Substitutions in an antibody Fv designed against a bacterial HIRAN domain-containing protein

The target is a bacterial HIRAN domain-containing protein, with the sequence: MAVRAQRLIELHHSPVAGFQYHQGETVWSMLQTGMSLDLVREPDNAFDACAVRVDWQGHKLGYVPRTDNVFTCHLLDHGERVSAKILTLQTGNNPWDRIEIALFLAP

The starting Fv, numbered sequentially along each chain, is: VH: EVQLQQSGPELVKPGASVKMSCKASGYTFTKYSIHWNKQSHGKSLEWIGYILPEFLETGYNHKFKGKATLTVDKSSSTAYMDVRTLTSEDSAVYYCGRTHNSLIVYWGQGTTLTVSS VL: DVLMTQTPLSLPVSLGDQASISCRSSQTEDPWLLFLFLEWYLQKPGQSPKLLIYKASNRYSGVPDRFSGSGSGTDFTLKISRVEAEDLGVYYCFQALYYPRTFGGGTKLEIK

In silico complex, binder last:
């Protein structure tokens, strides 16, 4: 049996879609770069069968954008662990730029 | 434009150490990992490891643990690789590379290391 | 460590020929996942490697459509439909799923 990666394998960076519409503003002051986030499949999402929700300690922050979520969706549905860390936090007028995350394939 | 400029060739004696550099420009240095690869003359590439500067996270090929050490200087956007206790087996071209979507797309020009008595 | 075995080691061609390069993984588990982390690189003489193919079959930006990649189980193939002079060099397959990440031994595409 070959040894899978014992450390995280980088996948890609992603904004968090819909950040302005969920609990992100409520928890904003508690968020810091390097914090771990949970990626949760929503296969029953009426708008996107590949929806991947982004949570921080039970607080919904938004989604991996549908333009970027197919690879992560397939990995999660195949039983692989995909994790995320907060890469960038910034204030500004554009909610798309508020939070950027780095996604990893976990052992 | 993303560029990785590596330090010049090194000629060193066995038993010494060498520290080579990889100066990055054209992007936010801390957000992307730098991978290092070794290519001995006439041979394939060997993956050495990576460093992700934002989290100071490293991962090493077990063959290079204790042999190579990866560091960064965030203020100068420079990645370093220190290779110690040099032998003739360490003679190679060493490449740094930056990822895009986990793929090593941006490569430095290589640093030639020659270990000779 | 996962061994990536390339064949042939040397592939002499005439310009305009089709070329086919094989890569086999010693790791037999999770072939669907390996497919998603299988890459091909070309190293031209005196240059750094350049990415050609990712996820076994996707051409990277700017790569001509005469290059195609495929795979079945642990066997992967890179094809060049009509070899041009700029295609000459050494081709490497690469797996990015298992630690250590490993390259194949290379296939030198050269003129007969």

All structures and binding effects described here come from computation, not from experiment.

The first step is VH F55Y in CDR-H2, where the phenylalanine lies against target G34 and K85. Predicted binding is much weaker than for the starting design. The variant cannot be placed reliably on the target, so its contacts are unknown. Tyrosine adds only a hydroxyl, which suggests that this site has little tolerance for extra length or polarity at the ring tip.

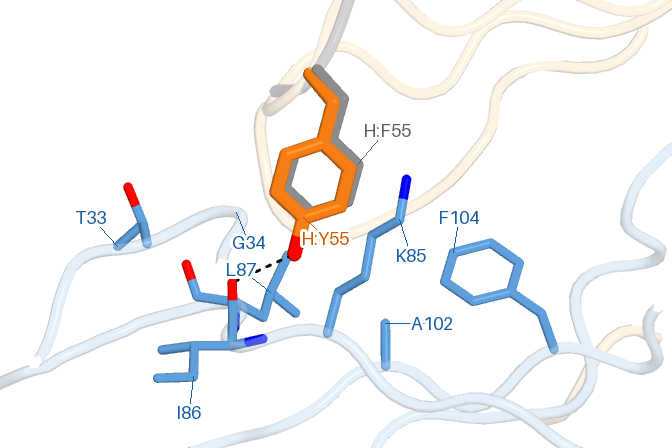
VH F55Y is shown near target G34, K85, L87 and F104, with the old side chain in gray, the new one in orange and target residues in blue. These views use one predicted model apiece and draw its polar contacts as dashes; the description keeps to bonds found in a majority of the models.

Next, VL Y98P replaces a CDR-L3 tyrosine that rests against target R4. This variant is predicted to bind far more weakly, and the starting design stays. No dependable bound structure emerges. Proline removes the ring that lay against the arginine and restricts the loop backbone, and either effect could be responsible.

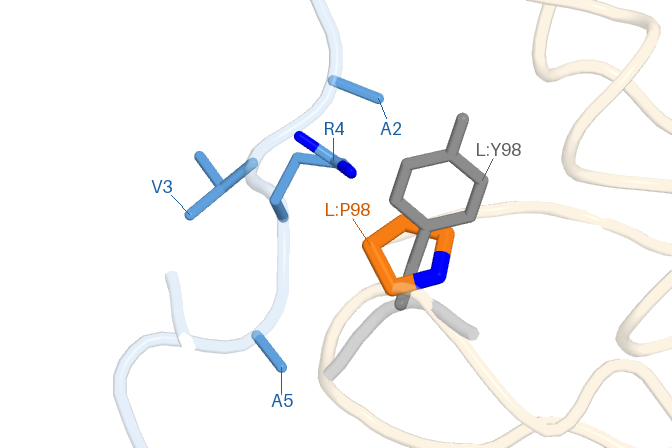
VL Y98P, overlaid on the earlier design's pose, is shown with target A2, V3, R4 and A5.

The third step pairs VH S102T with VL Y98F. VH S102, in CDR-H3, touches target L11 and shares a backbone hydrogen bond with it, while VL Y98 contacts target R4. Predicted binding is again much weaker, and both substitutions are dropped. The binding geometry is uncertain. An added methyl may crowd the target strand, or the tyrosine hydroxyl may matter, but the two cannot be separated.

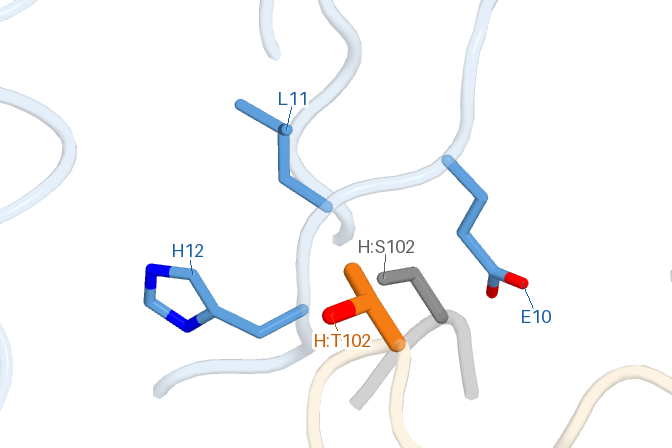
VH S102T is shown beside target E10, L11 and H12.

VL L97I alters a CDR-L3 leucine that only grazes target R4, A5, I9 and L105. Predicted binding is essentially unchanged, so leucine stays. Isoleucine is similarly peripheral. VL Y99 trades its contact with target A5 for one with I9 and a hydrogen bond to the L8 backbone, and VL W32 reaches target H74, without net benefit.

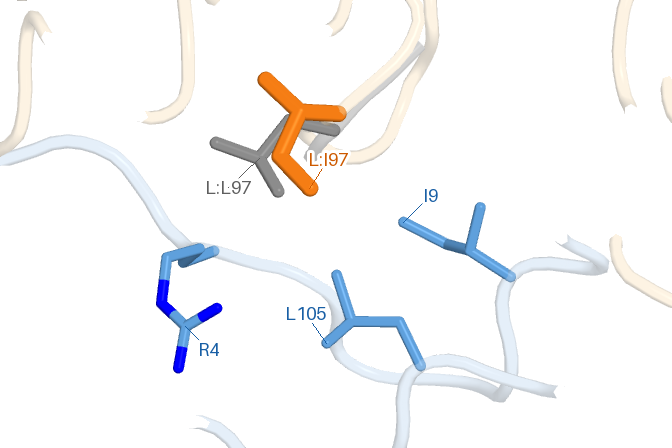
VL L97I is shown with target R4, I9 and L105.

The fifth step combines VH N101D, at a CDR-H3 residue touching target H12, with VL Y99E, at a CDR-L3 residue touching target A5. The pair is predicted to bind more tightly and becomes the best design so far. Both contacts persist. VL E99 adds a backbone-to-backbone hydrogen bond with target V3 and a hydrogen bond to the Q6 backbone, while VL W32 gains target H74. Better anchoring of the target's N-terminal loop could explain the gain, as could a carboxylate beside H12, and neither substitution is isolated.

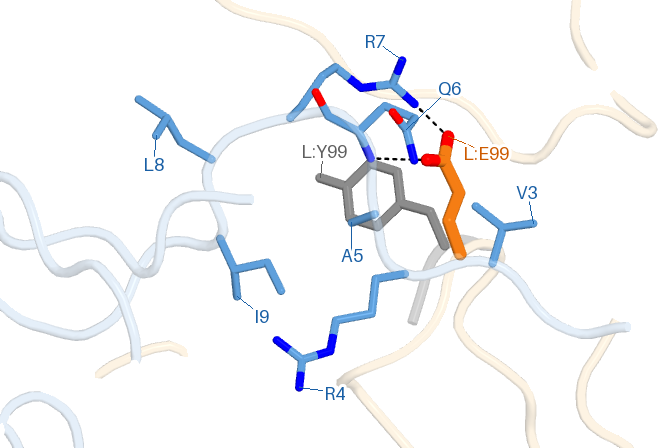
VL Y99E is shown along target residues V3 to I9.

VL E99D then shortens the glutamate that contacts target V3, A5 and Q6. Predicted binding is about the same, and glutamate is retained. Aspartate keeps the V3 hydrogen bond and the A5 contact but exchanges the Q6 bond for a salt bridge with target R7, which VH Y50 now also touches. The two polar arrangements appear interchangeable.

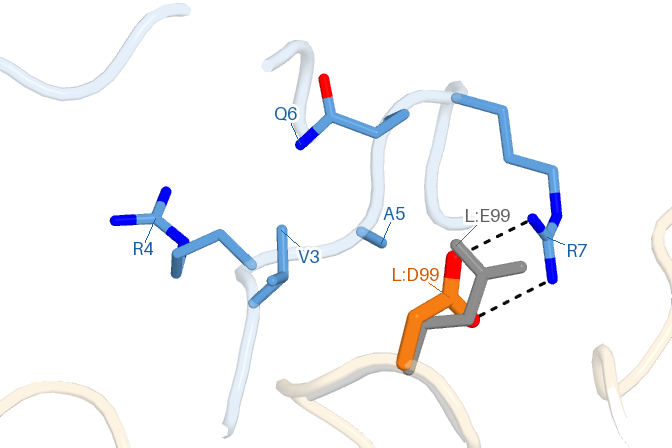
VL E99D is shown along target residues V3 to R7.

VH Y32V and VH F55L are made together. The CDR-H1 tyrosine lies against target H13, and the phenylalanine here contacts target G34, K85 and F104. Predicted binding is far weaker than for the best design so far, and neither is kept. The resulting complex is too uncertain to interpret. Replacing two flat rings with smaller branched side chains probably leaves gaps, although the share of each is unknown.

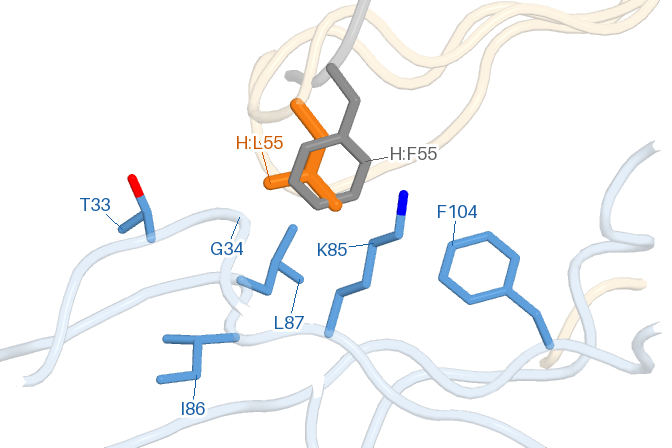
VH F55L is shown with target G34, K85, L87 and F104.

In CDR-H1, VH S33T changes a serine that forms a hydrogen bond with target E10. There is no appreciable change in predicted binding, and serine stays. Threonine makes the same bond, so its extra methyl seems to be accommodated without contributing.

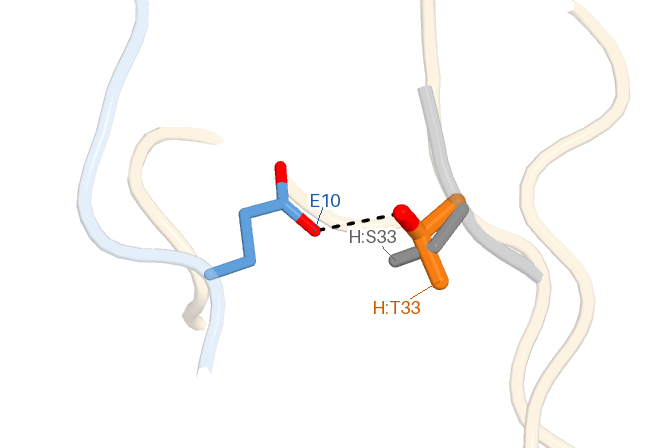
VH S33T is shown opposite target E10.

VL E99F puts an aromatic ring in place of the glutamate that engages target V3, A5 and Q6. The variant is predicted to bind about as tightly, and it is not adopted. Phenylalanine preserves the V3 backbone bond and the A5 contact, while the Q6 bond and the contact between VL W32 and target H74 disappear. A negative charge therefore seems dispensable here, which hints that VH N101D contributes to the earlier gain.

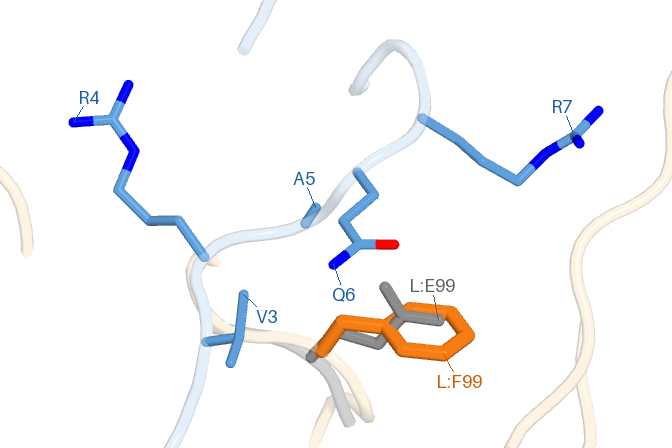
VL E99F is shown along target residues V3 to R7.

The tenth step, VL F35Q, changes a CDR-L1 residue with no consistent target contact. Predicted binding is stronger, making this the best design so far. Glutamine does not engage the target either, and the only new contact is between VH Y50 and target R7. The contacts do not explain the gain, although a polar residue might favor a more suitable loop conformation.

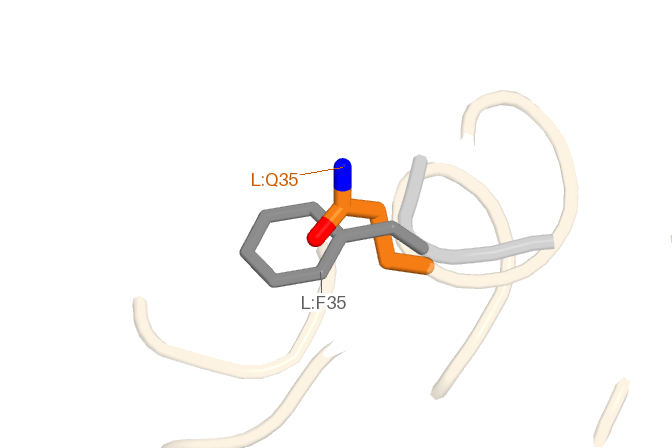
VL F35Q is shown with no target residue near enough to be drawn.

VH S33T returns, now alongside VH D101H. The serine bonds to target E10 and the aspartate touches target H12. This combination is predicted to bind much more weakly and is discarded. Its position on the target is unresolved. Because VH S33T alone is neutral in an earlier design, the histidine is the likelier cause, being bulkier than aspartate and lacking its negative charge.

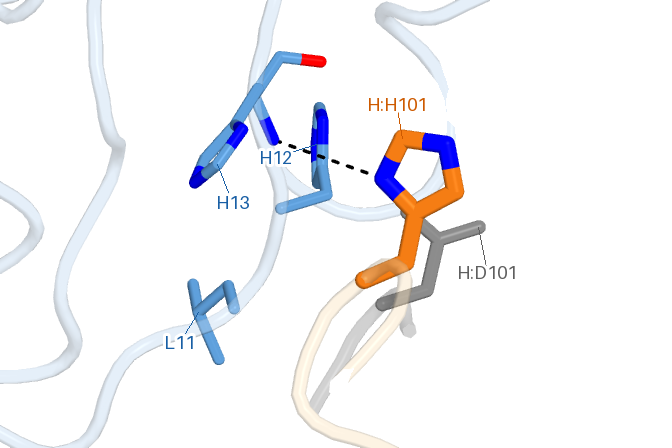
VH D101H is shown beside target L11, H12 and H13.

VH S102G removes the side chain of the serine that touches target L11 and bonds to its backbone. The variant is predicted to bind more tightly and takes over as the best design so far. Glycine only brushes target E10 and L11, and both the backbone bond and the VH Y50 contact with target R7 are lost. However, VH T99 gains a hydrogen bond to target E10, and VL F37 reaches target I9. A smaller, more flexible residue may let its neighbors settle better against the strand.

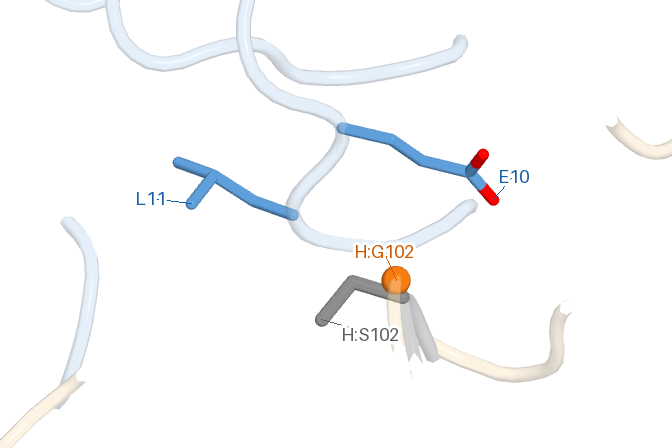
VH S102G is shown with target E10 and L11.

Two charge-preserving substitutions follow, VL E29D and VL R101K. The CDR-L1 glutamate has no persistent target contact, and the CDR-L3 arginine only skims target I9. Predicted binding stays level, and neither is carried forward. The new residues are just as marginal to the interface, consistent with the lack of effect.

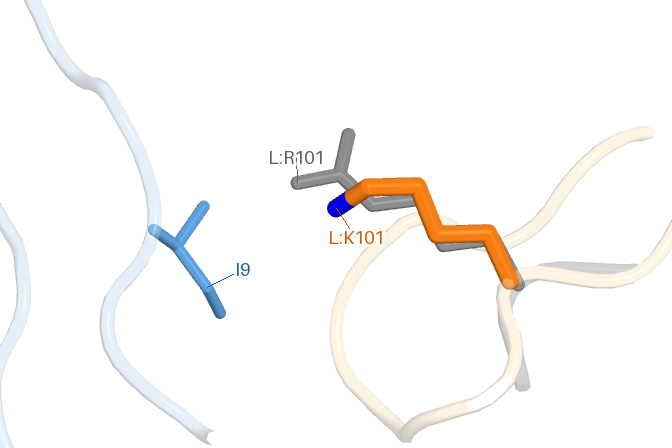
VL R101K is shown near target I9.

VH G102L places a large aliphatic side chain where glycine lightly touches target E10 and L11. Predicted binding is much weaker, so glycine remains. Leucine contacts L11 and restores the backbone bond, but VL W32 loses target L75 and VL F37 loses target I9. Bulk here probably displaces the neighboring VL contacts, in line with the advantage of glycine over serine.

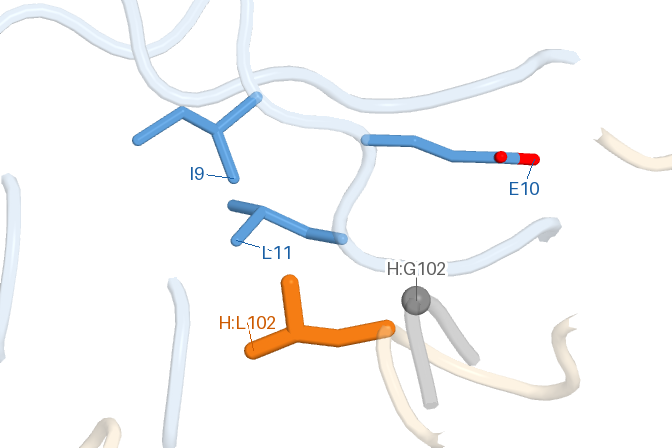
VH G102L is shown with target I9, E10 and L11.

With VL E99L, the glutamate contacting target V3, A5 and Q6 becomes a branched hydrophobic residue. The variant is predicted to bind more weakly and is set aside. Leucine makes only glancing contact with target R4 and Q6. Glutamate, aspartate and phenylalanine all keep the V3 backbone bond and the A5 contact, so losing this hold on the loop is a likelier cause than losing the charge.

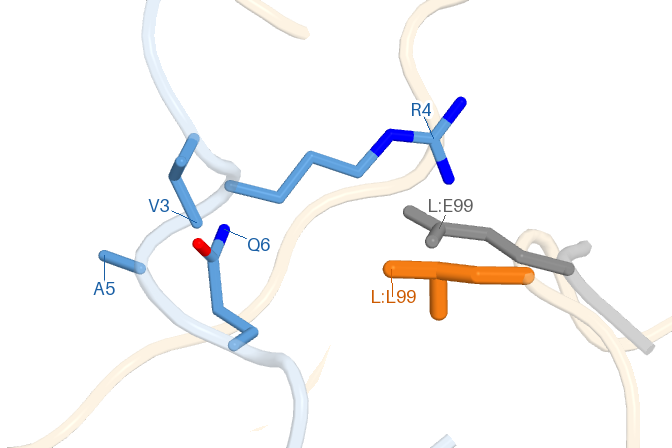
VL E99L is shown along target residues V3 to Q6.

The next step joins VH K31N and VH E57Y. The CDR-H1 lysine forms a salt bridge with target E100, touches L87 and bonds through its backbone to H13, whereas the CDR-H2 glutamate hardly reaches target L8. Predicted binding is far weaker, and both are rejected. Asparagine keeps the H13 and L87 contacts but loses the salt bridge. Tyrosine contacts target L8 and F104 and bonds to K85, VH G102 bonds to the target L11 backbone, and VL W32 gains target E80. The lost charge pair may outweigh these additions, though the tyrosine could itself be unfavorable.

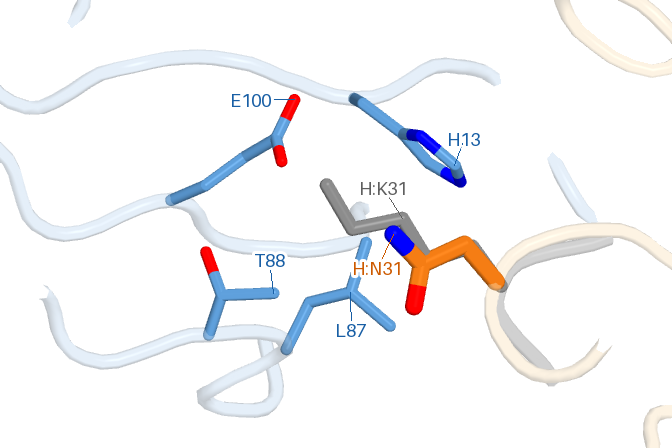
VH K31N is shown with target H13, L87, T88 and E100.

VH T99D replaces the CDR-H3 threonine that forms a hydrogen bond with target E10. Predicted binding is weaker, and threonine is kept. Aspartate puts a negative charge next to that glutamate, probably turning attraction into repulsion. VL L97 also loses contact with target R4, while VH G102 gains the backbone bond to target L11.

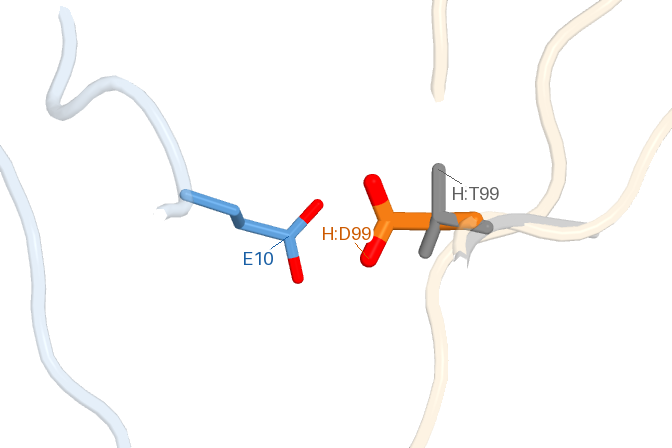
VH T99D is shown opposite target E10.

VH D101Y exchanges the aspartate beside target H12 for a large ring. The variant is predicted to bind much more weakly, and aspartate stays. Tyrosine still touches H12, and VH G102 again bonds to the target L11 backbone, so no lost contact explains the result. Together with the histidine variant, it suggests that this position suits a compact polar residue, perhaps especially an acidic one.

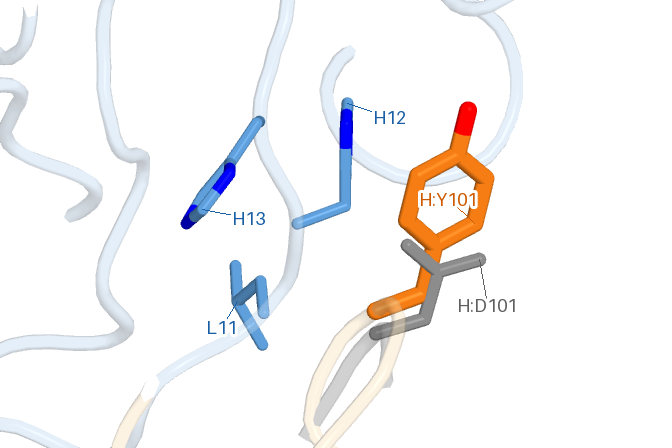
VH D101Y is shown beside target L11, H12 and H13.

The best design overall carries VH N101D, VH S102G, VL F35Q and VL Y99E. Its modelled interface is well defined, and it is predicted to bind far more tightly than the starting Fv. Its sequence is: VH: EVQLQQSGPELVKPGASVKMSCKASGYTFTKYSIHWNKQSHGKSLEWIGYILPEFLETGYNHKFKGKATLTVDKSSSTAYMDVRTLTSEDSAVYYCGRTHDGLIVYWGQGTTLTVSS VL: DVLMTQTPLSLPVSLGDQASISCRSSQTEDPWLLQLFLEWYLQKPGQSPKLLIYKASNRYSGVPDRFSGSGSGTDFTLKISRVEAEDLGVYYCFQALYEPRTFGGGTKLEIK

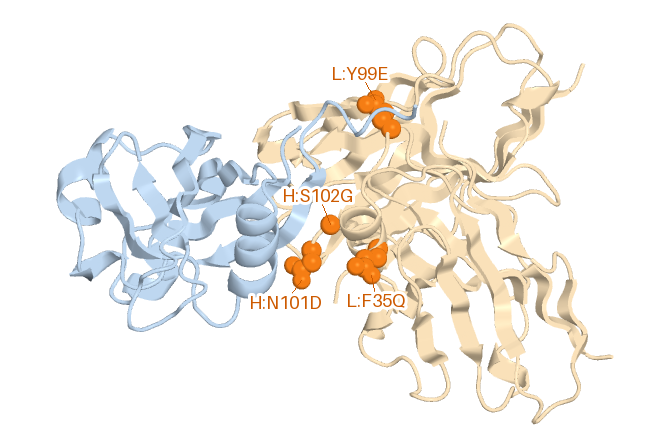
The final complex is shown with the target in pale blue, the Fv in pale orange and the side chains that differ from the start as orange spheres.

Along the target strand from I9 to H13, the predictions favor small hydroxyl residues at VH 33 and VH 99 for target E10, aspartate at VH 101 for H12, and glycine at VH 102. They also favor retaining VH K31 opposite target E100, VH Y32 against H13 and VH F55 against G34 and K85, although the evidence for the first two comes from paired substitutions.

At the target's N-terminal loop, the predictions favor keeping VL Y98 against R4, with a VL 99 residue that holds the V3 backbone, as glutamate, aspartate and phenylalanine do. Glutamine is preferred to phenylalanine at VL 35, apparently indirectly. VL W32 and L36 cover the target helix bearing F71, L75 and H78, and VL F37 meets target I9, L11 and L105, but these positions are untested.

The predictions argue against bulk at VH 101 or VH 102, an acidic residue at VH 99, tyrosine at VH 55, proline at VL 98 and leucine at VL 99. Extra contacts alone are a poor guide, since the backbone bond from VH 102 to target L11 appears in several variants with weaker predicted binding and is absent from the best design.